# Minibinder design against a Vibrionaceae RiboL-PSP-HEPN domain-containing protein

Target sequence: MNSDIQRNIDVIDEMYSAGINKKENIAYEISERIRTLSSQKEISDEELQEEVNFLSENDPSDEIIELIEEMQIVSLYKSVEITIIKMLNISGLLPDKEQDFKFSITKLENFYKHHDLNIKELEGFSAFDELRLINNCVKHSGRVNKPLSKYPHWNLEDKVTNCSAAYDRLKQDVQKFVLALGDALHNQIA

Starting binder sequence: MTLEEKLELAKTLNPTERKIVEFAVDQIETSEGYGDEDDNELLKEYIALFLKYFIPEAFNEWVRRH

Predicted starting complex, target first:
């Protein structure tokens, strides 16, 4: 019953591929522009250098990659959040209507604790928690905070980078966590 | 977006671009009313930046409508 997250993962992977293709196309177009300018007899060396500097300064390739990598994290976490909210609403165990449940890790922990379940013991919890913390750092400071620094790969106060590697490493284990949440909840429903 | 606006935008998008725009719109629409409002606004900002670089036709429509 985790097909919605897998469908979202498939689209996020396609977004990444499209971004890489776009970056490669931009780099190619800049190369071809420079080659064309270099072949013109009418352009001075100074004019050529000015245009090369302009093209290099306005090449968005690195910004594009950073954006795509951050979007992998943000989109995955949002997909997980929505899936968890939907599962809790379908369970019939929420005291409020589904549109009133505002997701937080504390509310999730308290909900399961009320049913004698500790979400921290479920398979994939550490992947979910790391994903959540990366998402928080990306959306606020862009730097690794103390909670995230407790996980391998992250050093306190560093700029958050390598989001695509983290996404690849975490995406399947996060699915396991959502499945475990659902299975635990299913066992509570008579 | 209205149906007419979606049809006009679709004329300019290849199948992959269309899938990406549909995913982005779906994430925004399904997240409204759920989760943290600051997170939802940040998601919109990331989607707008992605569209600006990858699907500028969709970005122009996004800015025009929002």
């Amino acid at each position: 019953m985790n097909s919605d997250i897998q469908r979202n993962i498939d689209v996020i992977d396609e977004m990444y591929s499209a971004g890489i293709n776009k970056k490669e196309n931009i780099a190619y177009e800049i190369s071809e522009r420079i080659r064309t300018l270099s072949s013109q007899k009418e352009i001075s060396d100074e004019e050529l250098q000015e245009e090369v500097n302009f093209l290099s300064e306005n090449d968005p390739s690195d910004e594009i990659i950073e954006l795509i990598e951050e979007m992998q994290i943000v989109s995955l976490y949002k997909s997980v959040e929505i899936t968890i909210i939907k599962m809790l609403n379908i369970s019939g165990l929420l005291p409020d209507k589904e549109q009133d449940f505002k997701f937080s890790i504390t509310k999730l922990e308290n909900f399961y604790k009320h049913h004698d379940l500790n979400i921290k013991e479920l398979e994939g919890f550490s992947a979910f928690d790391e994903l959540r913390l990366i998402n928080n750092c990306v959306k606020h400071s862009g730097r690794v905070n103390k909670p995230l620094s407790k996980y391998p790969h992250w050093n306190l106060e560093d700029k958050v980078t390598n989001c695509s590697a983290a996404y690849d490493r975490l995406k399947q284990d996060v699915q396991k966590f959502v499945l475990a949440l659902g299975d635990a909840l299913h066992n509570q429903i008579a | 977006m209205t149906l007419e606006e979606k049809l006009e935008l679709a004329k300019t998008l290849n199948p992959t671009e269309r899938k990406i725009v549909e995913f982005a719109v779906d994430q925004i629409e399904t997240s409204e009313g759920y989760g943290d409002e600051d997170d939802n606004e940040l998601l919109k900002e990331y989607i707008a930046l992605f569209l600006k670089y990858f699907i500028p036709e969709a970005f122009n429509e996004w800015v025009r409508r929002h």

All structures and outcomes below were computed, and none was confirmed by experiment.

## Helices 2 and 3 against the target's helices

In round 1, the Q27L variant showed a predicted gain in binding over the starting binder. Q27, in binder helix 2, had rested against target S75 and hydrogen-bonded to its backbone and to target S79. Leucine gave up those bonds and lay against target S75 and K78, which suggests that nonpolar contact with the long lysine side chain could make up for them. The variant became the parent sequence, the design on which further replacements were made.

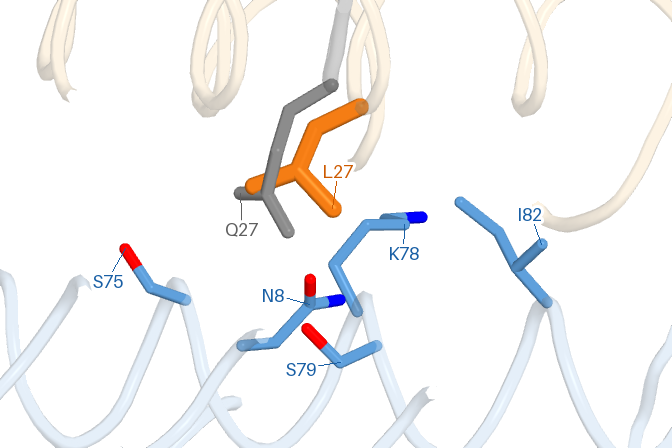
Q27L beside target S75, K78 and S79, with the old side chain in gray, the new one in orange and target residues in blue. Here and below, any dashes link polar atoms that lie close in one sampled model; only those that persist from model to model count as bonds in the text.

Modelling in round 2 suggested that F50T had little effect on recognition of the target. In binder helix 3, F50 had covered target M15 and M71, whereas the smaller threonine only grazed these and target L67 and I68. New contacts of binder Y46 with target K139 and binder Y53 with target L67 may have compensated. F50 was retained.

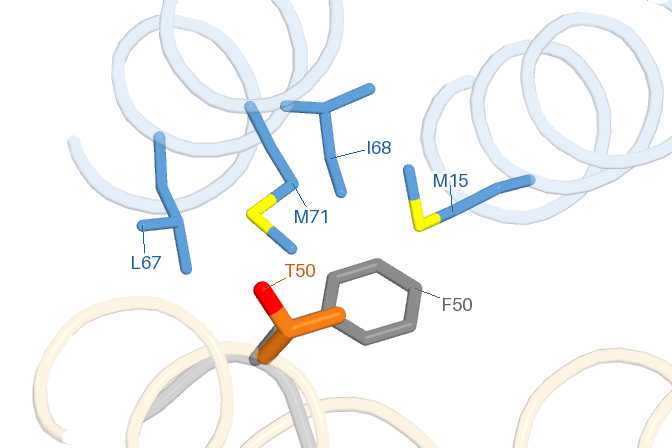
F50T with target M15, L67, I68 and M71.

D39E, in round 3, made predicted binding no different. The helix 3 aspartate had formed salt bridges with target K78 and K139 while sitting near the like charge of target E81. The longer glutamate kept the bridge to K139 and hydrogen-bonded to target K139 and H140. Losing an attraction along with a repulsion may have been an even trade, and D39 stayed.

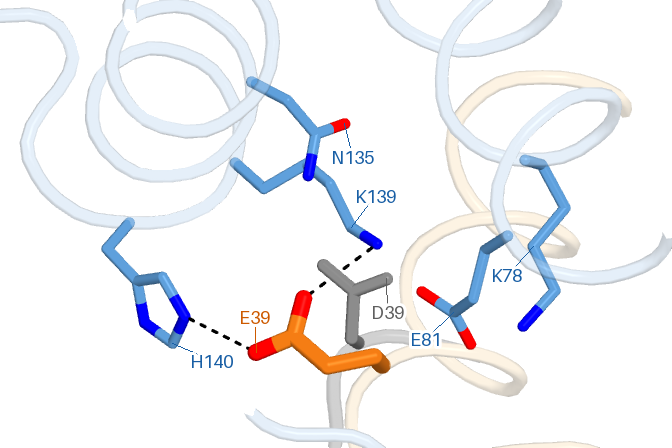
D39E among target K78, E81, K139 and H140.

Round 4 examined N40Q, and the computed result was a loss of binding relative to the parent sequence. N40, in binder helix 3, had hydrogen-bonded to target K78, but glutamine found no lasting partner. Both side chains end in an amide, so the extra methylene probably carried that group out of position. The replacement was dropped.

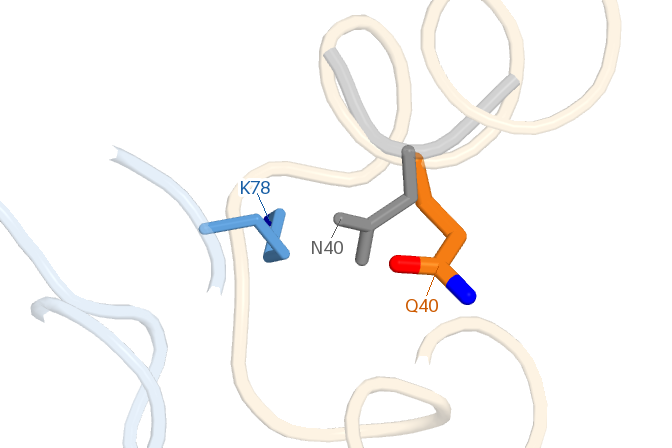
N40Q next to target K78.

The round 5 prediction suggested that L43K severely hindered recognition of the target. Binder L43, in helix 3, had leaned on target K78, and with lysine there the binder could not be placed reliably on the target. That left no new contacts to interpret, but a positive charge forced against another lysine is a plausible cause. L43 was kept.

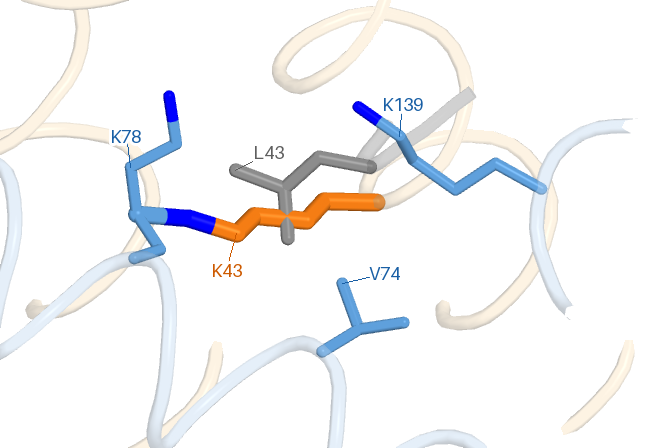
L43K with target V74, K78 and K139.

In round 6, L27Y made modelled binding weaker. Where leucine had touched target S75 and K78, tyrosine lay against target K78 and S79 and hydrogen-bonded to the target backbone at S75 and S79. Binder F23 lost contact with target S75, and binder T30 with target I82, so the bulky ring may have gained its bonds at its neighbours' expense. The parent sequence kept L27.

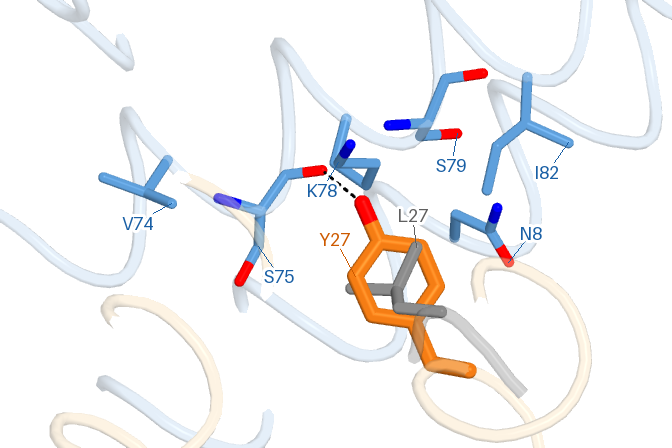
L27Y near target S75, K78, S79 and I82.

## Helix 1 and the loop between helices 2 and 3

For K6M, examined in round 7, the result was a large predicted gain in binding over the parent sequence. Neither lysine nor methionine at this helix 1 position touched the target consistently. Elsewhere, binder T16 met target E14, binder E17 formed a salt bridge with target K22, and binder I47 reached target M71, while binder F54 left target G19. Methionine may have altered how the binder's helices settled, although the contacts do not establish a mechanism. K6M was carried forward.

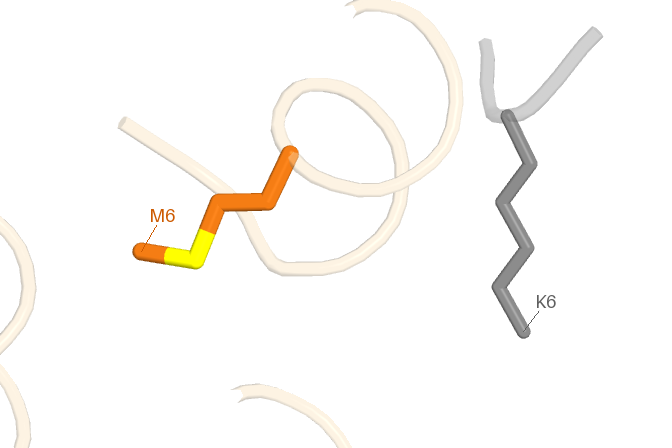
K6M, with the old binder laid onto the new pose and no target residue near enough to draw.

Round 8 suggested that Y34I did not affect modelled recognition of the target. Both side chains rested on target I85 from the binder's loop, so an aliphatic group appeared to serve this hydrophobic contact about as well as a ring. Y34 stayed.

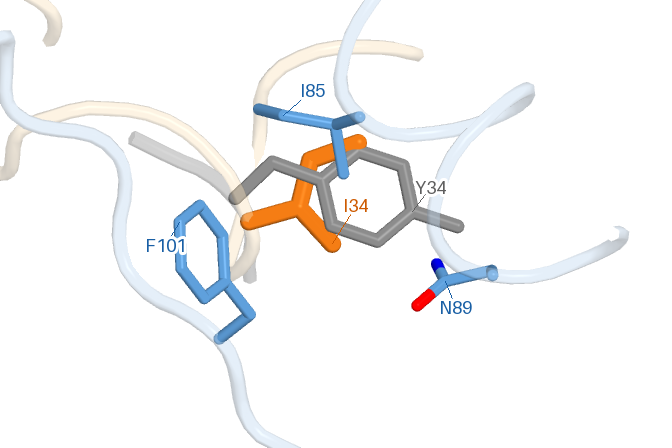
Y34I with target I85, N89 and F101.

G35S left predicted binding about the same in round 9. The loop glycine had only brushed target E81, I85, K102 and F103, whereas serine hydrogen-bonded to target K78 and E81. Target K78 also gained a bond from binder S31 but lost the one from binder N40, so polar partners may have been reshuffled with little net benefit. The serine was not adopted.

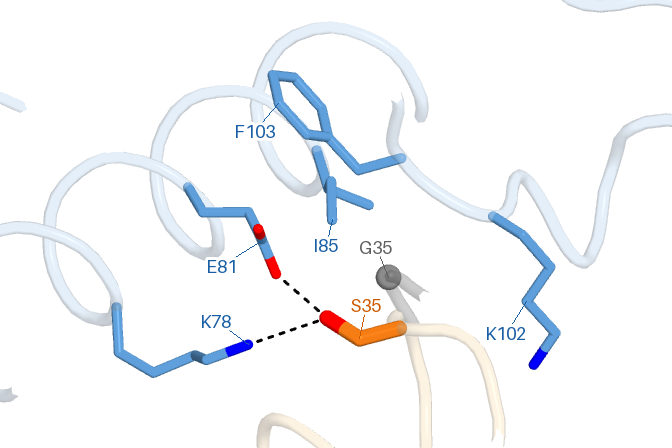
G35S near target K78, E81, I85, K102 and F103.

## The end of helix 3, with helices 2 and 4

Round 10 tested Y53L and gave a computed gain in binding over the parent sequence. The helix 3 tyrosine had lain across target E63, I64 and L67, and leucine kept the first two contacts. Farther away, binder F23 exchanged target S75 for M15, binder L27 reached target I82 and binder S31 bonded to target K78, although salt bridges to target K22 and K78 were lost. A fully nonpolar side chain may have let the binder seat better overall. Y53L joined the parent sequence.

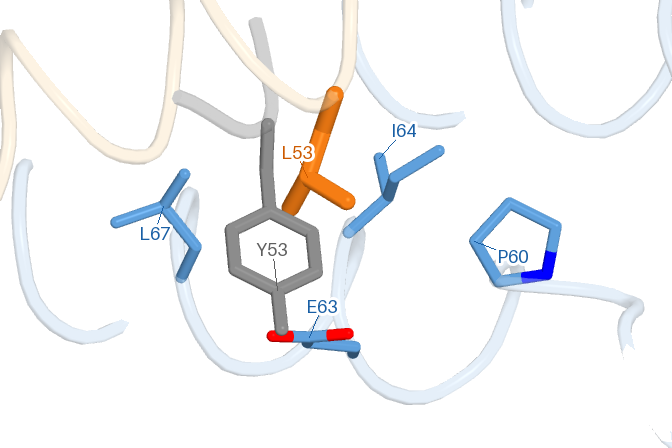
Y53L beside target P60, E63, I64 and L67.

In round 11, the model indicated that L53F neither helped nor hindered recognition. Phenylalanine added target P60 and L67 to leucine's contacts, and its backbone bonded to target K22. However, binder F54 lost its own bond to K22, and binder F50 lost target L67. Since a ring was tolerated, tyrosine's drawback may have been its hydroxyl more than its size. L53 remained.

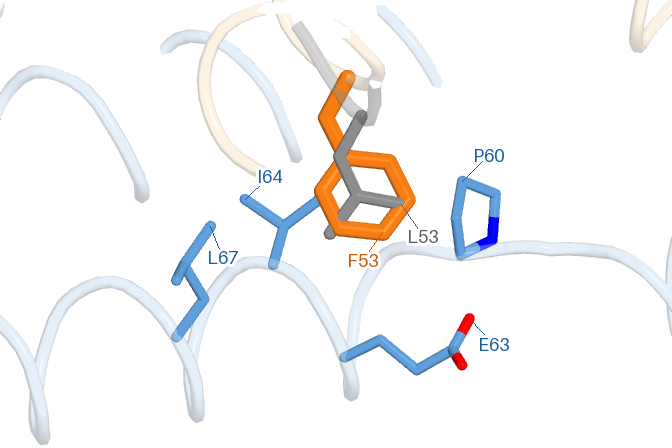
L53F beside target P60, E63, I64 and L67.

T16N/W62L, in round 12, made no appreciable difference to expected binding. T16 in binder helix 2 had skimmed target E14 and A18, and W62 in helix 4 had rested on target F54, L55 and N58. Neither new residue held a target contact, which suggests that these outlying interactions contributed little. The pair was set aside.

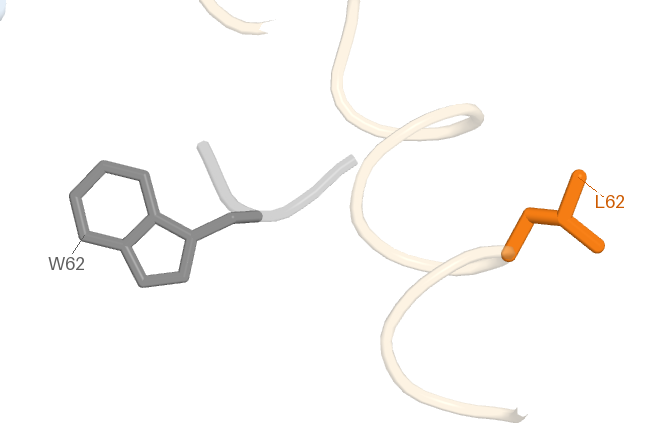
W62L, with the old binder overlaid on the new pose and no target residue close enough to show.

The I20W/R64Q variant of round 13 came out level with the parent sequence in predicted binding. In helix 2, tryptophan kept isoleucine's contact with target M15 and added target M71. In helix 4, glutamine lost arginine's faint contact with target R33. Binder F23 lost target M15, and binder F50 and F54 lost target I68, so contacts seem mainly to have been redistributed. Neither replacement was tested alone or kept.

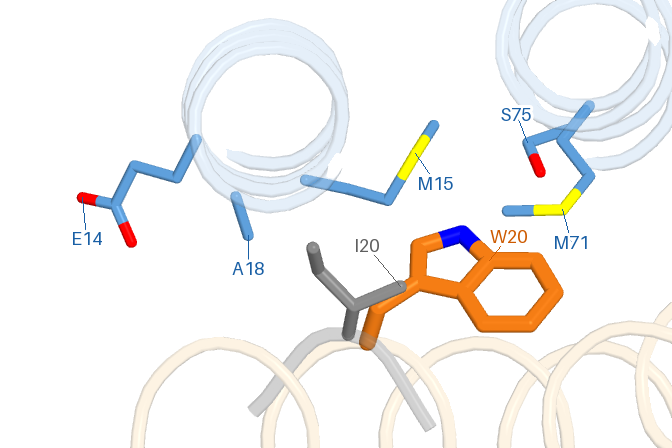
I20W with target E14, M15, A18, M71 and S75.

Modelling in round 14 suggested that F59L left recognition essentially unchanged. The helix 4 phenylalanine had touched target I26, whereas leucine touched target E29, and binder W62 picked up target D59 and P60. This helix appeared able to change partners at little cost. F59 was retained.

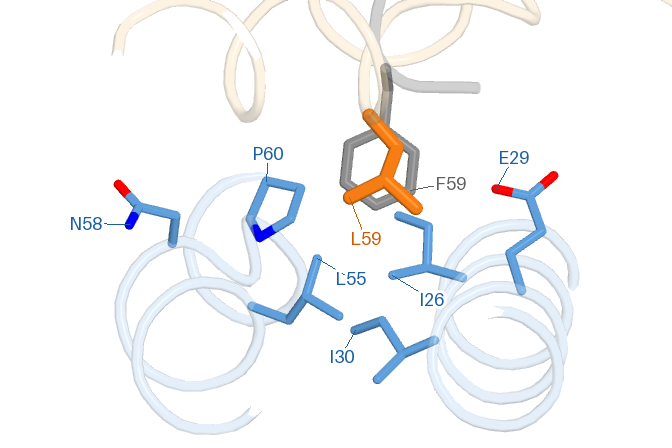
F59L near target I26, E29 and P60.

## The helix faces around target M15 and M71

In round 15, Y46K made predicted binding weaker. Y46, in binder helix 3, had fitted against target L67, E70, M71 and V74 while hydrogen-bonding to E70. Lysine offered only a salt bridge to that glutamate. The charge pair apparently could not replace a ring that covered hydrophobic surface and also supplied a polar bond, and Y46 stayed.

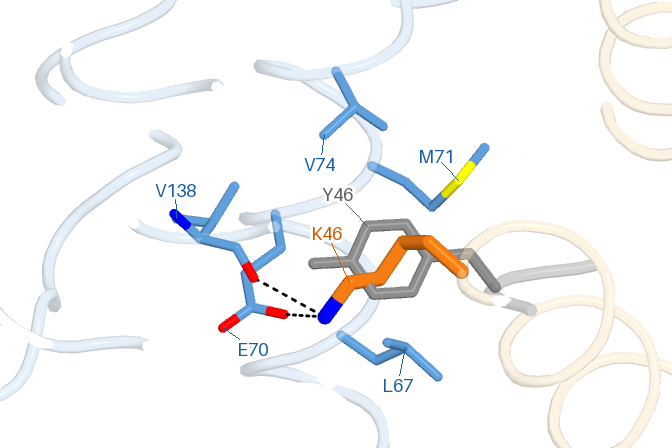
Y46K among target L67, E70, M71 and V74.

Round 16 examined A24L/L27Q, with a modelled gain in binding over the parent sequence. In binder helix 2, A24 had made no persistent target contact, but leucine reached target M15. The restored Q27 recovered its hydrogen bonds to the target S75 backbone and to S79, while keeping leucine's contacts with target S75, K78 and I82. Binder L43 also gained contact with target K78.

Round 1 had favored leucine at position 27, so either L24 outweighed a cost of the reversal or glutamine suited the altered surroundings. The paired change could not distinguish these possibilities. Both replacements were carried forward.

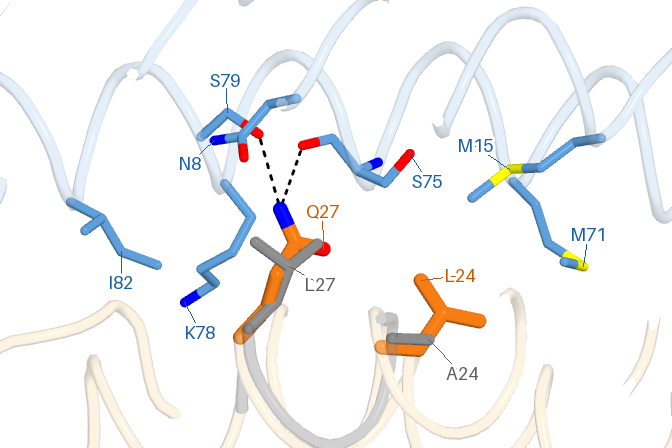
A24L/L27Q with target M15, S75, K78, S79 and I82.

The round 17 model suggested that F23N had no clear effect on recognition. The helix 2 phenylalanine had spanned target N8, V11, I12 and M15, whereas asparagine touched V11 and hydrogen-bonded to N8. That bond, with new contacts from binder T16, K19 and Q27, may have offset the lost hydrophobic surface. F23 was kept.

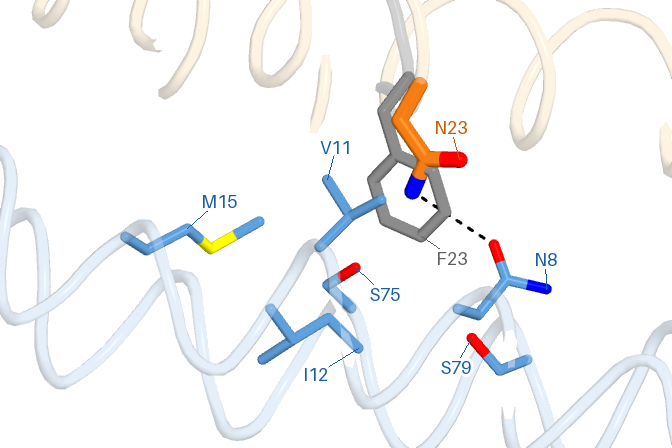
F23N beside target N8, V11, I12 and M15.

## The whole interface

The best design came from round 16 and differed from the start by K6M/A24L/Y53L, position 27 having returned to glutamine. Its predicted binding was far better than the starting binder's, and its interface was modelled with confidence.

Final binder sequence: MTLEEMLELAKTLNPTERKIVEFLVDQIETSEGYGDEDDNELLKEYIALFLKLFIPEAFNEWVRRH

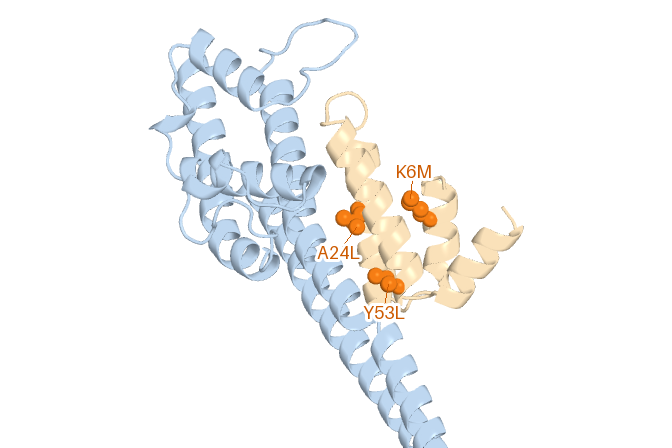
The final complex, with the target in pale blue, the binder in pale orange and side chains that differ from the start as orange spheres.

The predictions favored a binder whose helices 2 and 3 covered the target's hydrophobic surface around M15, L67, M71 and V74 and placed polar groups beside target E70, K78 and K139. The clearest preferences lay in binder helix 3: a short amide at 40 for target K78, leucine at 43 against target V74 and K78, and tyrosine at 46 for both packing and a bond to target E70. Binder position 53 favored a nonpolar side chain, with leucine and phenylalanine about equal.

In binder helix 2, the predictions favored leucine at 24 together with glutamine at 27, although leucine at 27 had done better in the starting background. Away from the interface, methionine at binder position 6 brought a large computed gain that was apparently indirect. Binder positions 23, 34, 35, 39, 50 and 59 tolerated the replacements tried without improving, as did the pairs 16/62 and 20/64.

The changes to avoid in the binder, by these predictions, were lysine at 46 and especially at 43, a longer amide at 40, and a bulky tyrosine at 27. A new hydrogen bond or salt bridge was not enough to improve predicted binding when it came at the cost of well-fitted contacts.